# Substitutions in an antibody Fv against a DUF4286 protein

One glutamate stood out on the target, a DUF4286 domain-containing protein from Bacteroidota. It lay on a helix, flanked by hydrophobic patches, where loops from both chains of the antibody Fv converged.

Target sequence: MSEHIYNVTVVVNPVIEERWLKWMRKEHIPNVMETGLFLSFVFTQVFPEQEQDHPSYSIQYRAADLESIKLYMQMYADGLREQSSKAWGEHALAFRTVLEVLDENE

Starting Fv: VH: EVQLVQSGAEVKKPGSSVKVSCKASGYNFTDYIMHWVRQAPGQGLEWIGEINYKANFKKYNQKFKDRATLTVDKSTSTAYMELSSLRSEDTAVYYCARAVSILDAGSLGVWGQGTLVTVSS VL: DIQMTQSPSSVSASVGDRVTITCKASQSVYNGLAWYQQKPGKSPKLLIYKVGNLQSGVPSRFSDSGSGTDFTLTISSLQPEDFATYFCQQSFIRPLTFGGGTKVEIK

The predicted pose of the binder on its target:
């Protein structure tokens, strides 16, 4: 069973950026981790080669296997997405991909 | 009312196994994580593991991974914790506990009454 | 594993006193911190989870604060039924881990 990454990219309206960062760190990311389906996370800012109007961020949640991500989607994702939508609406737009870890140098 | 009722106290010899039951009522049993926690006499609390029936998912504290087995019986709404190769240091009260909510999965909202397991020669 | 250190290990107090218990995590648990009360011979009872979320039926004299690594439980006016042992627990990451407990005793 190979490790997988649940990657969430969020495009954030600058007007709410500071409040969104605080909420992500204090509430949302910990709530995702509390599900017990992820081993760790990396929270990063995206620096694109081309100019963008809105800042973008990436949260990569590492899971032990693909089944953990599928279970997260089944059990928790809708509730956690609703919390985000109620808090930020159209000001925080998320794009999600599921990645398989093929190799890593440690 | 959400209730967790555990099986009665057990006395076991070293090297044997014990299986503690936890019968749940008052909620949709398969939707919530069930946790297992133990407490040695006069000591603190130690997490053994968790089981999520709907997700067919179990996670164990590494300390117990080779000896503990968590299972459920959906037809009776009963969770089980089995601990094998018992030692005297396994003497403790064993608790089942349900998560507060589906989303607050790591906070233990409802506890069983506890099951004393005594391991002695 | 995240280690949880409670202090003090015990406190002697009188009815009506303000009691403060601290809990320190070996690394950040963000807001993933819960408090339990346990009376002799009884199972633990959840008081507060994820900092500030008071469990139903828990009196408002119980409150907590903190984030990251340093957390505090406060009983604003101690009542006779509050003499018990209190545990903190981090809920951020598995394995779930508990503090060693703080016994609140009658002075």
């Amino acid at each position: 069973m190979s490790e997988h990454i649940y990657n969430v990219t969020v495009v954030v309206n600058p007007v709410i950026e500071e409040r969104w960062l605080k909420w992500m760190r204090k509430e949302h990311i910990p709530n995702v981790m509390e599900t017990g389906l992820f081993l760790s996370f990396v929270f990063t800012q995206v620096f694109p080669e081309q100019e963008q109007d809105h800042p973008s961020y990436s949260i990569q949640y590492r899971a032990a296997d693909l089944e953990s991500i599928k279970l997260y989607m089944q059990m928790y994702a809708d509730g956690l997405r609703e919390q985000s939508s109620k808090a930020w609406g159209e000001h925080a737009l998320a794009f999600r991909t599921v990645l398989e870890v093929l190799d890593e140098n440690e | 009312e959400v209730q967790l009722v555990q099986s009665g106290a057990e006395v076991k010899k070293p090297g044997s196994s014990v299986k503690v039951s936890c019968k749940a009522s008052g909620y949709n049993f398969t939707d919530y994580i069930m946790h297992w926690v133990r407490q040695a006499p006069g000591q603190g609390l130690e997490w053994i593991g968790e089981i999520n029936y709907k997700a067919n998912f179990k996670k164990y504290n590494q300390k117990f991974k080779d000896r503990a087995t968590l299972t459920v019986d959906k037809s009776t709404s009963t969770a089980y914790m089995e601990l094998s190769s018992l030692r005297s240091e396994d003497t403790a009260v064993y608790y089942c506990a349900r998560a507060v909510s589906i989303l607050d999965a790591g906070s233990l909202g409802v506890w069983g009454q506890g099951t004393l397991v005594t391991v002695s020669s | 594993d995240i280690q949880m250190t409670q202090s003090p290990s015990s406190v002697s107090a009188s009815v009506g006193d303000r009691v403060t218990i601290t809990c320190k995590a070996s690394q950040s648990v963000y807001n993933g911190l819960a408090w339990y009360q346990q009376k002799p011979g009884k199972s633990p009872k959840l008081l507060i989870y994820k900092v500030g979320n008071l469990q139903s039926g828990v009196p408002s004299r119980f409150s907590d604060s903190g984030s990251g690594t340093d957390f505090t439980l406060t009983i604003s006016s101690l009542q006779p039924e509050d003499f018990a042992t209190y545990f903190c627990q981090q809920s951020f990451i598995r394995p779930l881990t508990f503090g060693g407990g703080t016994k609140v005793e009658i002075k």

That glutamate was Glu34, with residues numbered sequentially along each chain and not by an antibody scheme. All structures here were computed, and every statement about binding is a prediction drawn from them, not a measurement. Each variant was compared with the parent, the best design at that point.

## Light-chain Y30I

The interface after Y30I was plausibly far less stable. In the parent, Tyr30 of CDR-L1 rested against target Pro30 and Phe41, whereas the variant could not be placed reliably on the target. Aromatic rings pair well with proline and phenylalanine, and a shorter, branched isoleucine probably could not cover the same surface.

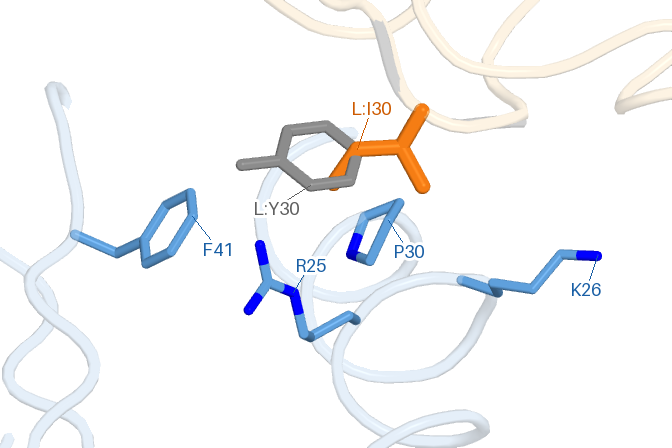
Light-chain Y30I is laid onto the parent's pose, with the old side chain gray, the new one orange, and target Arg25, Lys26, Pro30 and Phe41 blue. Each close-up shows one of several predicted models, with close polar atoms joined by dashes; a bond that most other predictions lack is treated as absent in the text.

## Heavy-chain S107F and light-chain Y30F

S107F and Y30F were made together, and the predicted outcome was a steep decline in binding. Ser107 of CDR-H3 had hydrogen-bonded to target Glu34, while light-chain Tyr30 had covered target Pro30 and Phe41. No dependable pose emerged. Crowding beside the glutamate or loss of the tyrosine hydroxyl could have been responsible, but the pair did not separate these possibilities.

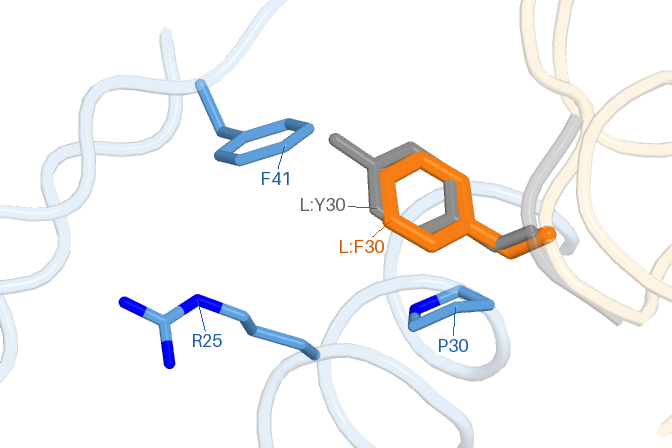
Light-chain Y30F is shown with target Arg25, Pro30 and Phe41.

## Heavy-chain D31E

In the model, the D31E variant seemed to bind about as strongly as the parent. Asp31 of CDR-H1 only grazed target Met75, and the longer glutamate found no lasting contact. Keeping the charge at such a peripheral position apparently changed little, and the parent was retained.

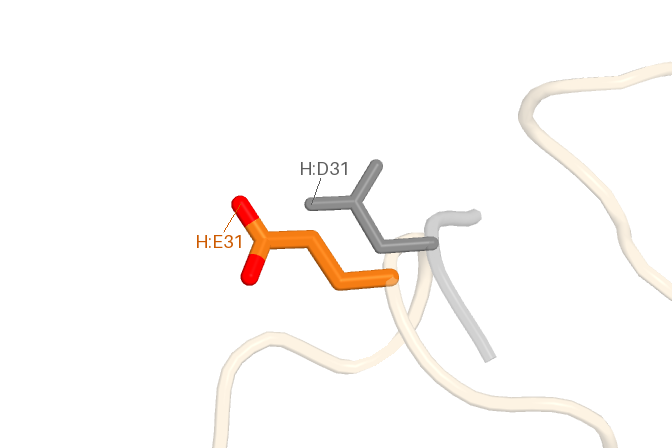
Heavy-chain D31E is shown with no target residue near enough to draw.

## Heavy-chain G106Y

G106Y was expected to weaken binding greatly. Gly106 of CDR-H3 came close enough to hydrogen-bond to target Glu34 through its backbone. With tyrosine there, the complex had no convincing arrangement, suggesting that a large ring did not fit so near the helix.

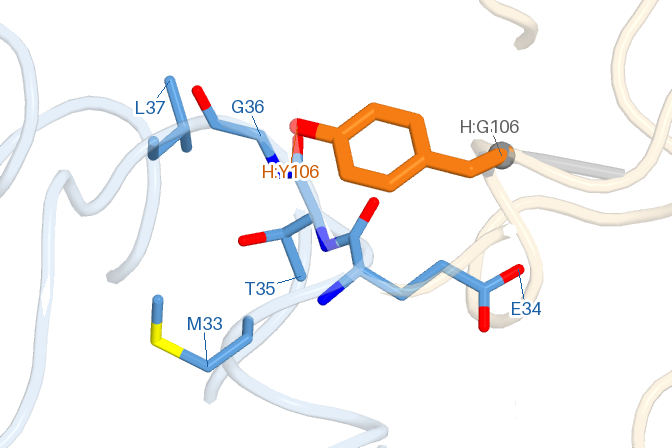
Heavy-chain G106Y is laid onto the parent's pose beside target Met33 through Leu37.

## Heavy-chain F57W

Carrying F57W, the binder was impaired in predicted binding. Phe57 of CDR-H2 had nestled against target Leu37 and Leu71, but the variant's placement was uncertain. Tryptophan is also aromatic and hydrophobic, so its larger size or different shape was the likelier problem.

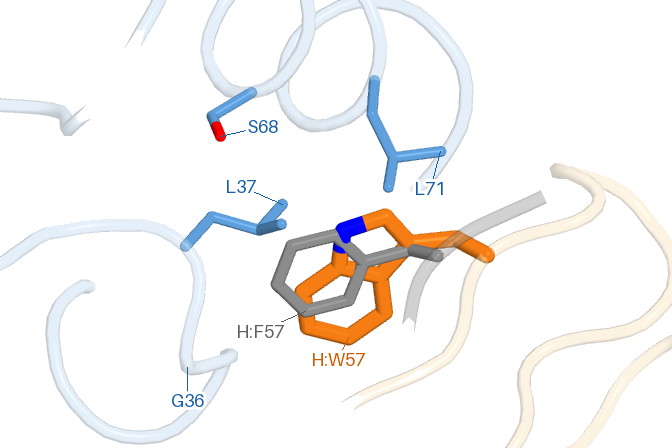
Heavy-chain F57W is shown with target Gly36, Leu37, Ser68 and Leu71.

## Light-chain R94K

After R94K, the modelled interface was far less stable. Arg94 of CDR-L3 had hydrogen-bonded to the backbone of target Glu34 and lain against Gly36, while lysine yielded no reliable pose. Both residues are positive, so arginine's reach and flat guanidinium group probably mattered more than charge alone.

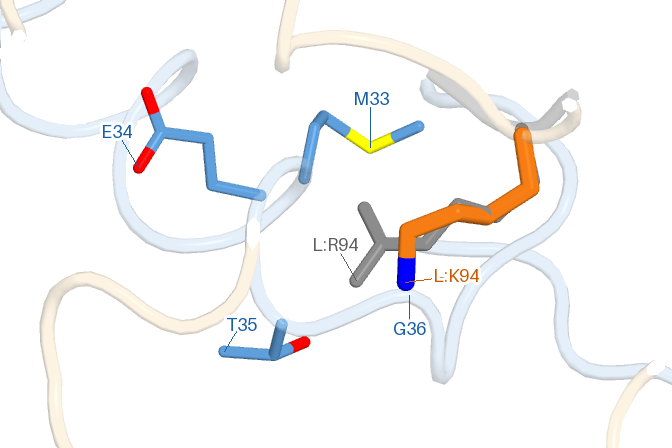
Light-chain R94K is shown beside target Met33 through Gly36.

## Light-chain K50L

K50L brought a large decline in computed binding. Lys50 of CDR-L2 had leaned on target Glu34, formed a salt bridge with it and hydrogen-bonded to target Asn31. Leucine can supply neither polar interaction, which may explain why the variant found no clear binding position. The starting design remained the parent.

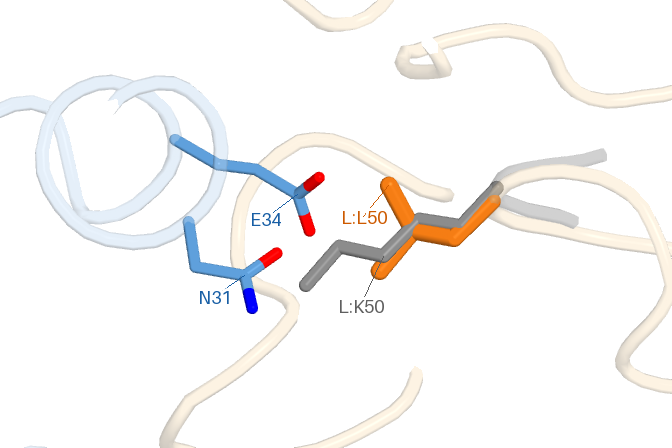
Light-chain K50L is shown with target Asn31 and Glu34.

## Heavy-chain F57Y and D104H

The variant with F57Y and D104H seemed, by prediction, to bind far more strongly than the parent. Tyr57 preserved the packing against target Leu37 and Leu71. In CDR-H3, Asp104 had held a negative charge near target Glu34, whereas His104 hydrogen-bonded to it. Heavy-chain Ala105 also met target Tyr76, although heavy-chain Ala55 lost its packing with target Leu71, as did light-chain Ile93 with target Met33.

Trading repulsion for a hydrogen bond was a plausible explanation, but neither substitution was tried alone. Both were carried forward.

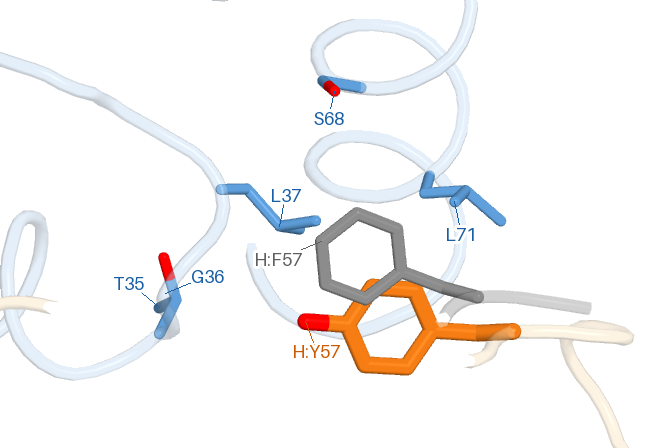
Heavy-chain F57Y is shown with target Thr35, Gly36, Leu37, Ser68 and Leu71.

## Light-chain Y30A

Y30A was expected to weaken binding sharply relative to the new parent. Alanine still touched target Pro30 but no longer reached Phe41. Together with Y30I, this suggested that the position needed a ring broad enough to span the patch.

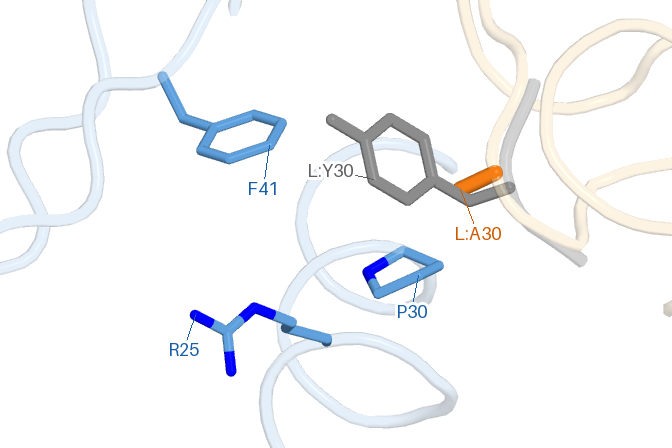
Light-chain Y30A is shown with target Arg25, Pro30 and Phe41.

## Heavy-chain G106A

Carrying G106A, the binder was essentially unchanged in predicted binding. The backbone hydrogen bond to target Glu34 gave way to a faint contact. The glutamate also lost its hydrogen bonding with heavy-chain Ser107 and its packing with light-chain Ser91, while heavy-chain His104 settled against it, perhaps in compensation. The loop apparently tolerated a methyl group where it had not tolerated a ring. Glycine was kept.

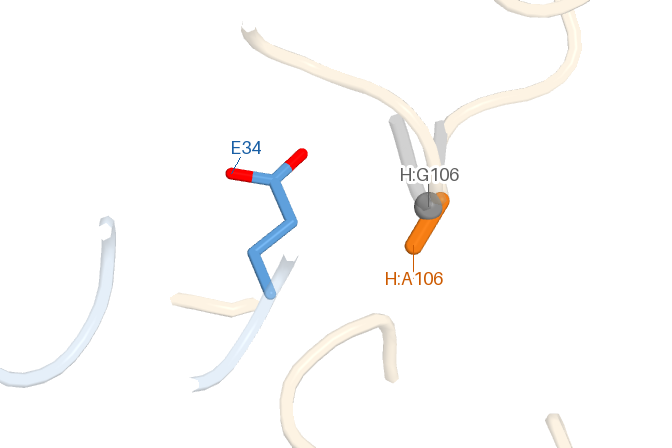
Heavy-chain G106A is shown beside target Glu34.

## Light-chain R94K in the newer parent

The interface after R94K was again plausibly far less stable. Arginine's contacts with the target's Glu34 backbone and Gly36 were replaced by an unresolved pose. The heavy-chain substitutions had evidently not made lysine an adequate stand-in.

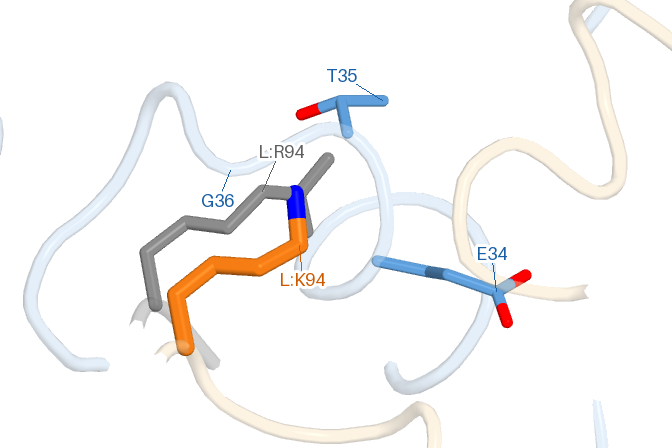
Light-chain R94K is shown with target Glu34, Thr35 and Gly36.

## Heavy-chain A105P

A105P produced a large improvement in predicted binding. Alanine had contacted target Tyr76, and proline fitted against both Tyr76 and Glu34. Heavy-chain Tyr57 gained packing with target Met75, as did heavy-chain His104 with Glu34. Meanwhile, heavy-chain Ser107 stopped hydrogen-bonding to the glutamate, and light-chain Phe92 drew away from target Phe41.

Proline adds nonpolar surface and restricts the backbone, so it may have held CDR-H3 in a shape that suited the site. This variant became the parent.

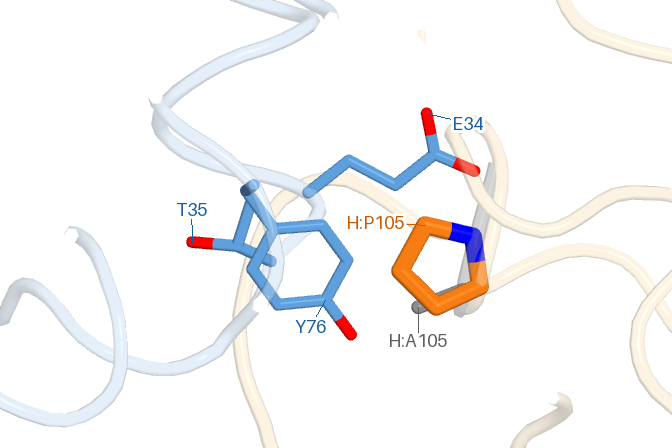
Heavy-chain A105P is shown with target Glu34, Thr35 and Tyr76.

## Heavy-chain A55L

The A55L variant seemed in the model to bind less strongly than the parent. Ala55 of CDR-H2 had touched target Met75, and leucine extended to Leu71 and Gln74 as well. However, heavy-chain Tyr57 lost its hold on Met75. The larger side chain may have gained surface at its neighbor's expense, and alanine stayed.

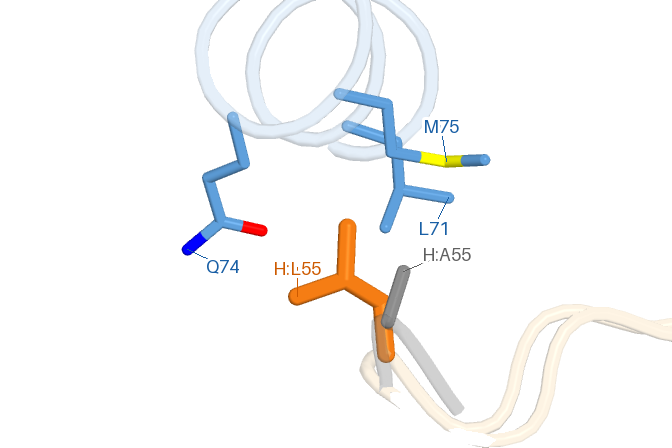
Heavy-chain A55L is shown with target Leu71, Gln74 and Met75.

## Light-chain I93L

I93L was expected to improve binding. Ile93 of CDR-L3 only brushed target Met33, and leucine lay just as lightly against Met33, Phe38 and Leu39. Such faint contacts did not clearly explain the gain. The substitution was carried forward.

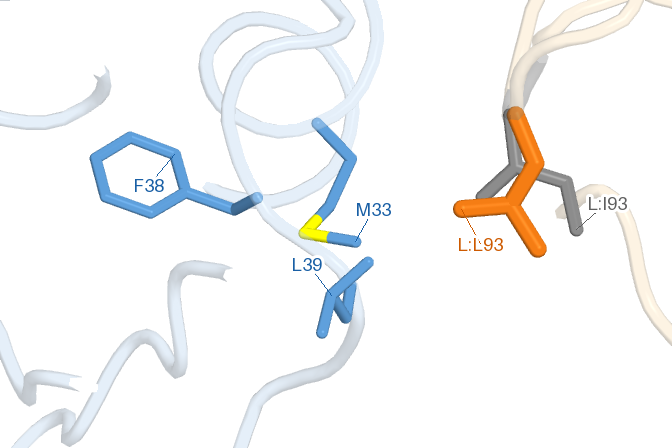
Light-chain I93L is shown with target Met33, Phe38 and Leu39.

## Heavy-chain N52V and light-chain R94Y

Carrying N52V and R94Y, the binder was severely impaired in computed binding. Val52 of CDR-H2 contacted target Met75 as asparagine had, and light-chain Tyr94 reproduced arginine's contacts with the target's Glu34 backbone and Gly36. Elsewhere, heavy-chain Ile33 and Ile102 reached target Tyr76, but heavy-chain His104 lost its hydrogen bond and packing with Glu34. That indirect loss may have been the cost, though it could not be assigned to either substitution. Neither was kept.

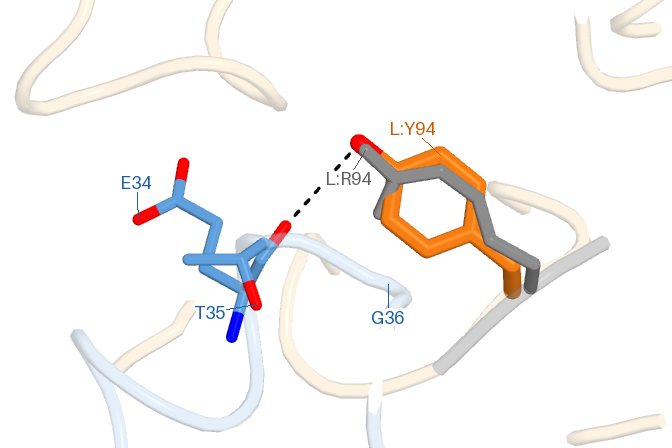
Light-chain R94Y is shown with target Glu34, Thr35 and Gly36.

## Heavy-chain Y57R

After Y57R, the predicted interface was far less stable. Arginine stayed against target Leu37 and Leu71 and added a hydrogen bond to Ser68, but gave up tyrosine's contact with Met75. Heavy-chain Asn52 and Ala55 also left that methionine, while heavy-chain Lys54 moved onto it and Ala55 shifted to target Leu71. A flexible, charged side chain probably suited this hydrophobic patch poorly despite the new bond.

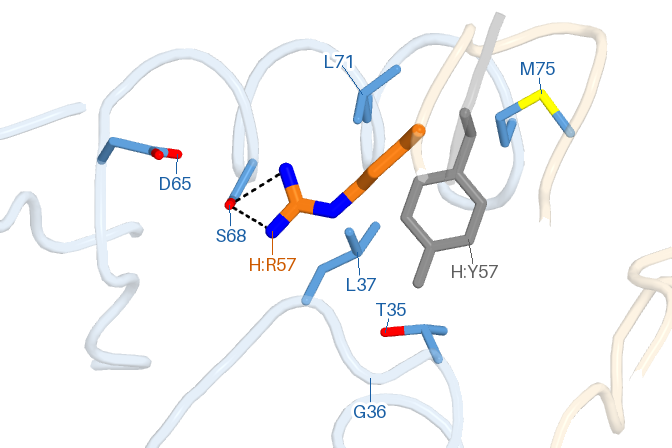
Heavy-chain Y57R is shown with target residues including Leu37, Asp65, Ser68, Leu71 and Met75.

## The final design and the target's preferences

The best design combined heavy-chain F57Y, D104H and A105P with light-chain I93L, and was predicted to bind far better than the start.

Final Fv: VH: EVQLVQSGAEVKKPGSSVKVSCKASGYNFTDYIMHWVRQAPGQGLEWIGEINYKANYKKYNQKFKDRATLTVDKSTSTAYMELSSLRSEDTAVYYCARAVSILHPGSLGVWGQGTLVTVSS VL: DIQMTQSPSSVSASVGDRVTITCKASQSVYNGLAWYQQKPGKSPKLLIYKVGNLQSGVPSRFSDSGSGTDFTLTISSLQPEDFATYFCQQSFLRPLTFGGGTKVEIK

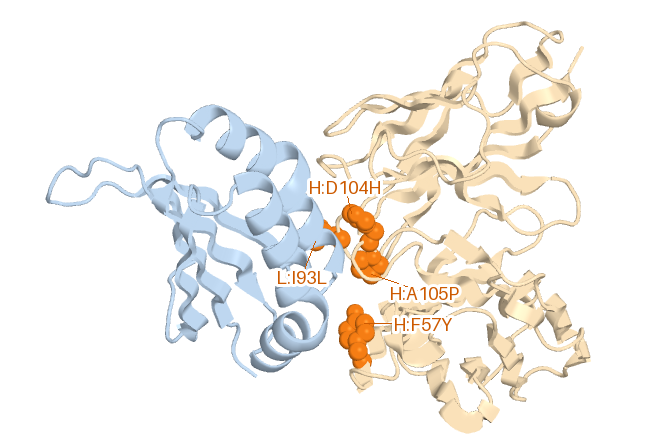
The whole final complex is shown with the target pale blue, the binder pale orange and the side chains that differ from the start as orange spheres.

Around target Glu34, the predictions favored complementary partners: light-chain Lys50 for the salt bridge, light-chain Arg94 for the backbone, and heavy-chain Pro105 bridging to target Tyr76. They also preferred a hydrogen-bonding histidine to an acid at heavy-chain position 104, although only its pairing with F57Y was tested. Heavy-chain position 106 suited a small residue, either glycine or alanine.

On the hydrophobic flanks, they favored light-chain Tyr30 across target Pro30 and Phe41, and a single aromatic ring at heavy-chain position 57 against target Leu37, Leu71 and Met75. Alanine fared better than leucine at heavy-chain position 55, and leucine better than isoleucine at light-chain position 93.

The predictions argued against bulk at heavy-chain position 106, tryptophan or arginine at heavy-chain position 57, and smaller aliphatic replacements for light-chain Tyr30. They also disfavored exchanging light-chain Lys50 for leucine, or light-chain Arg94 for even so similar a residue as lysine.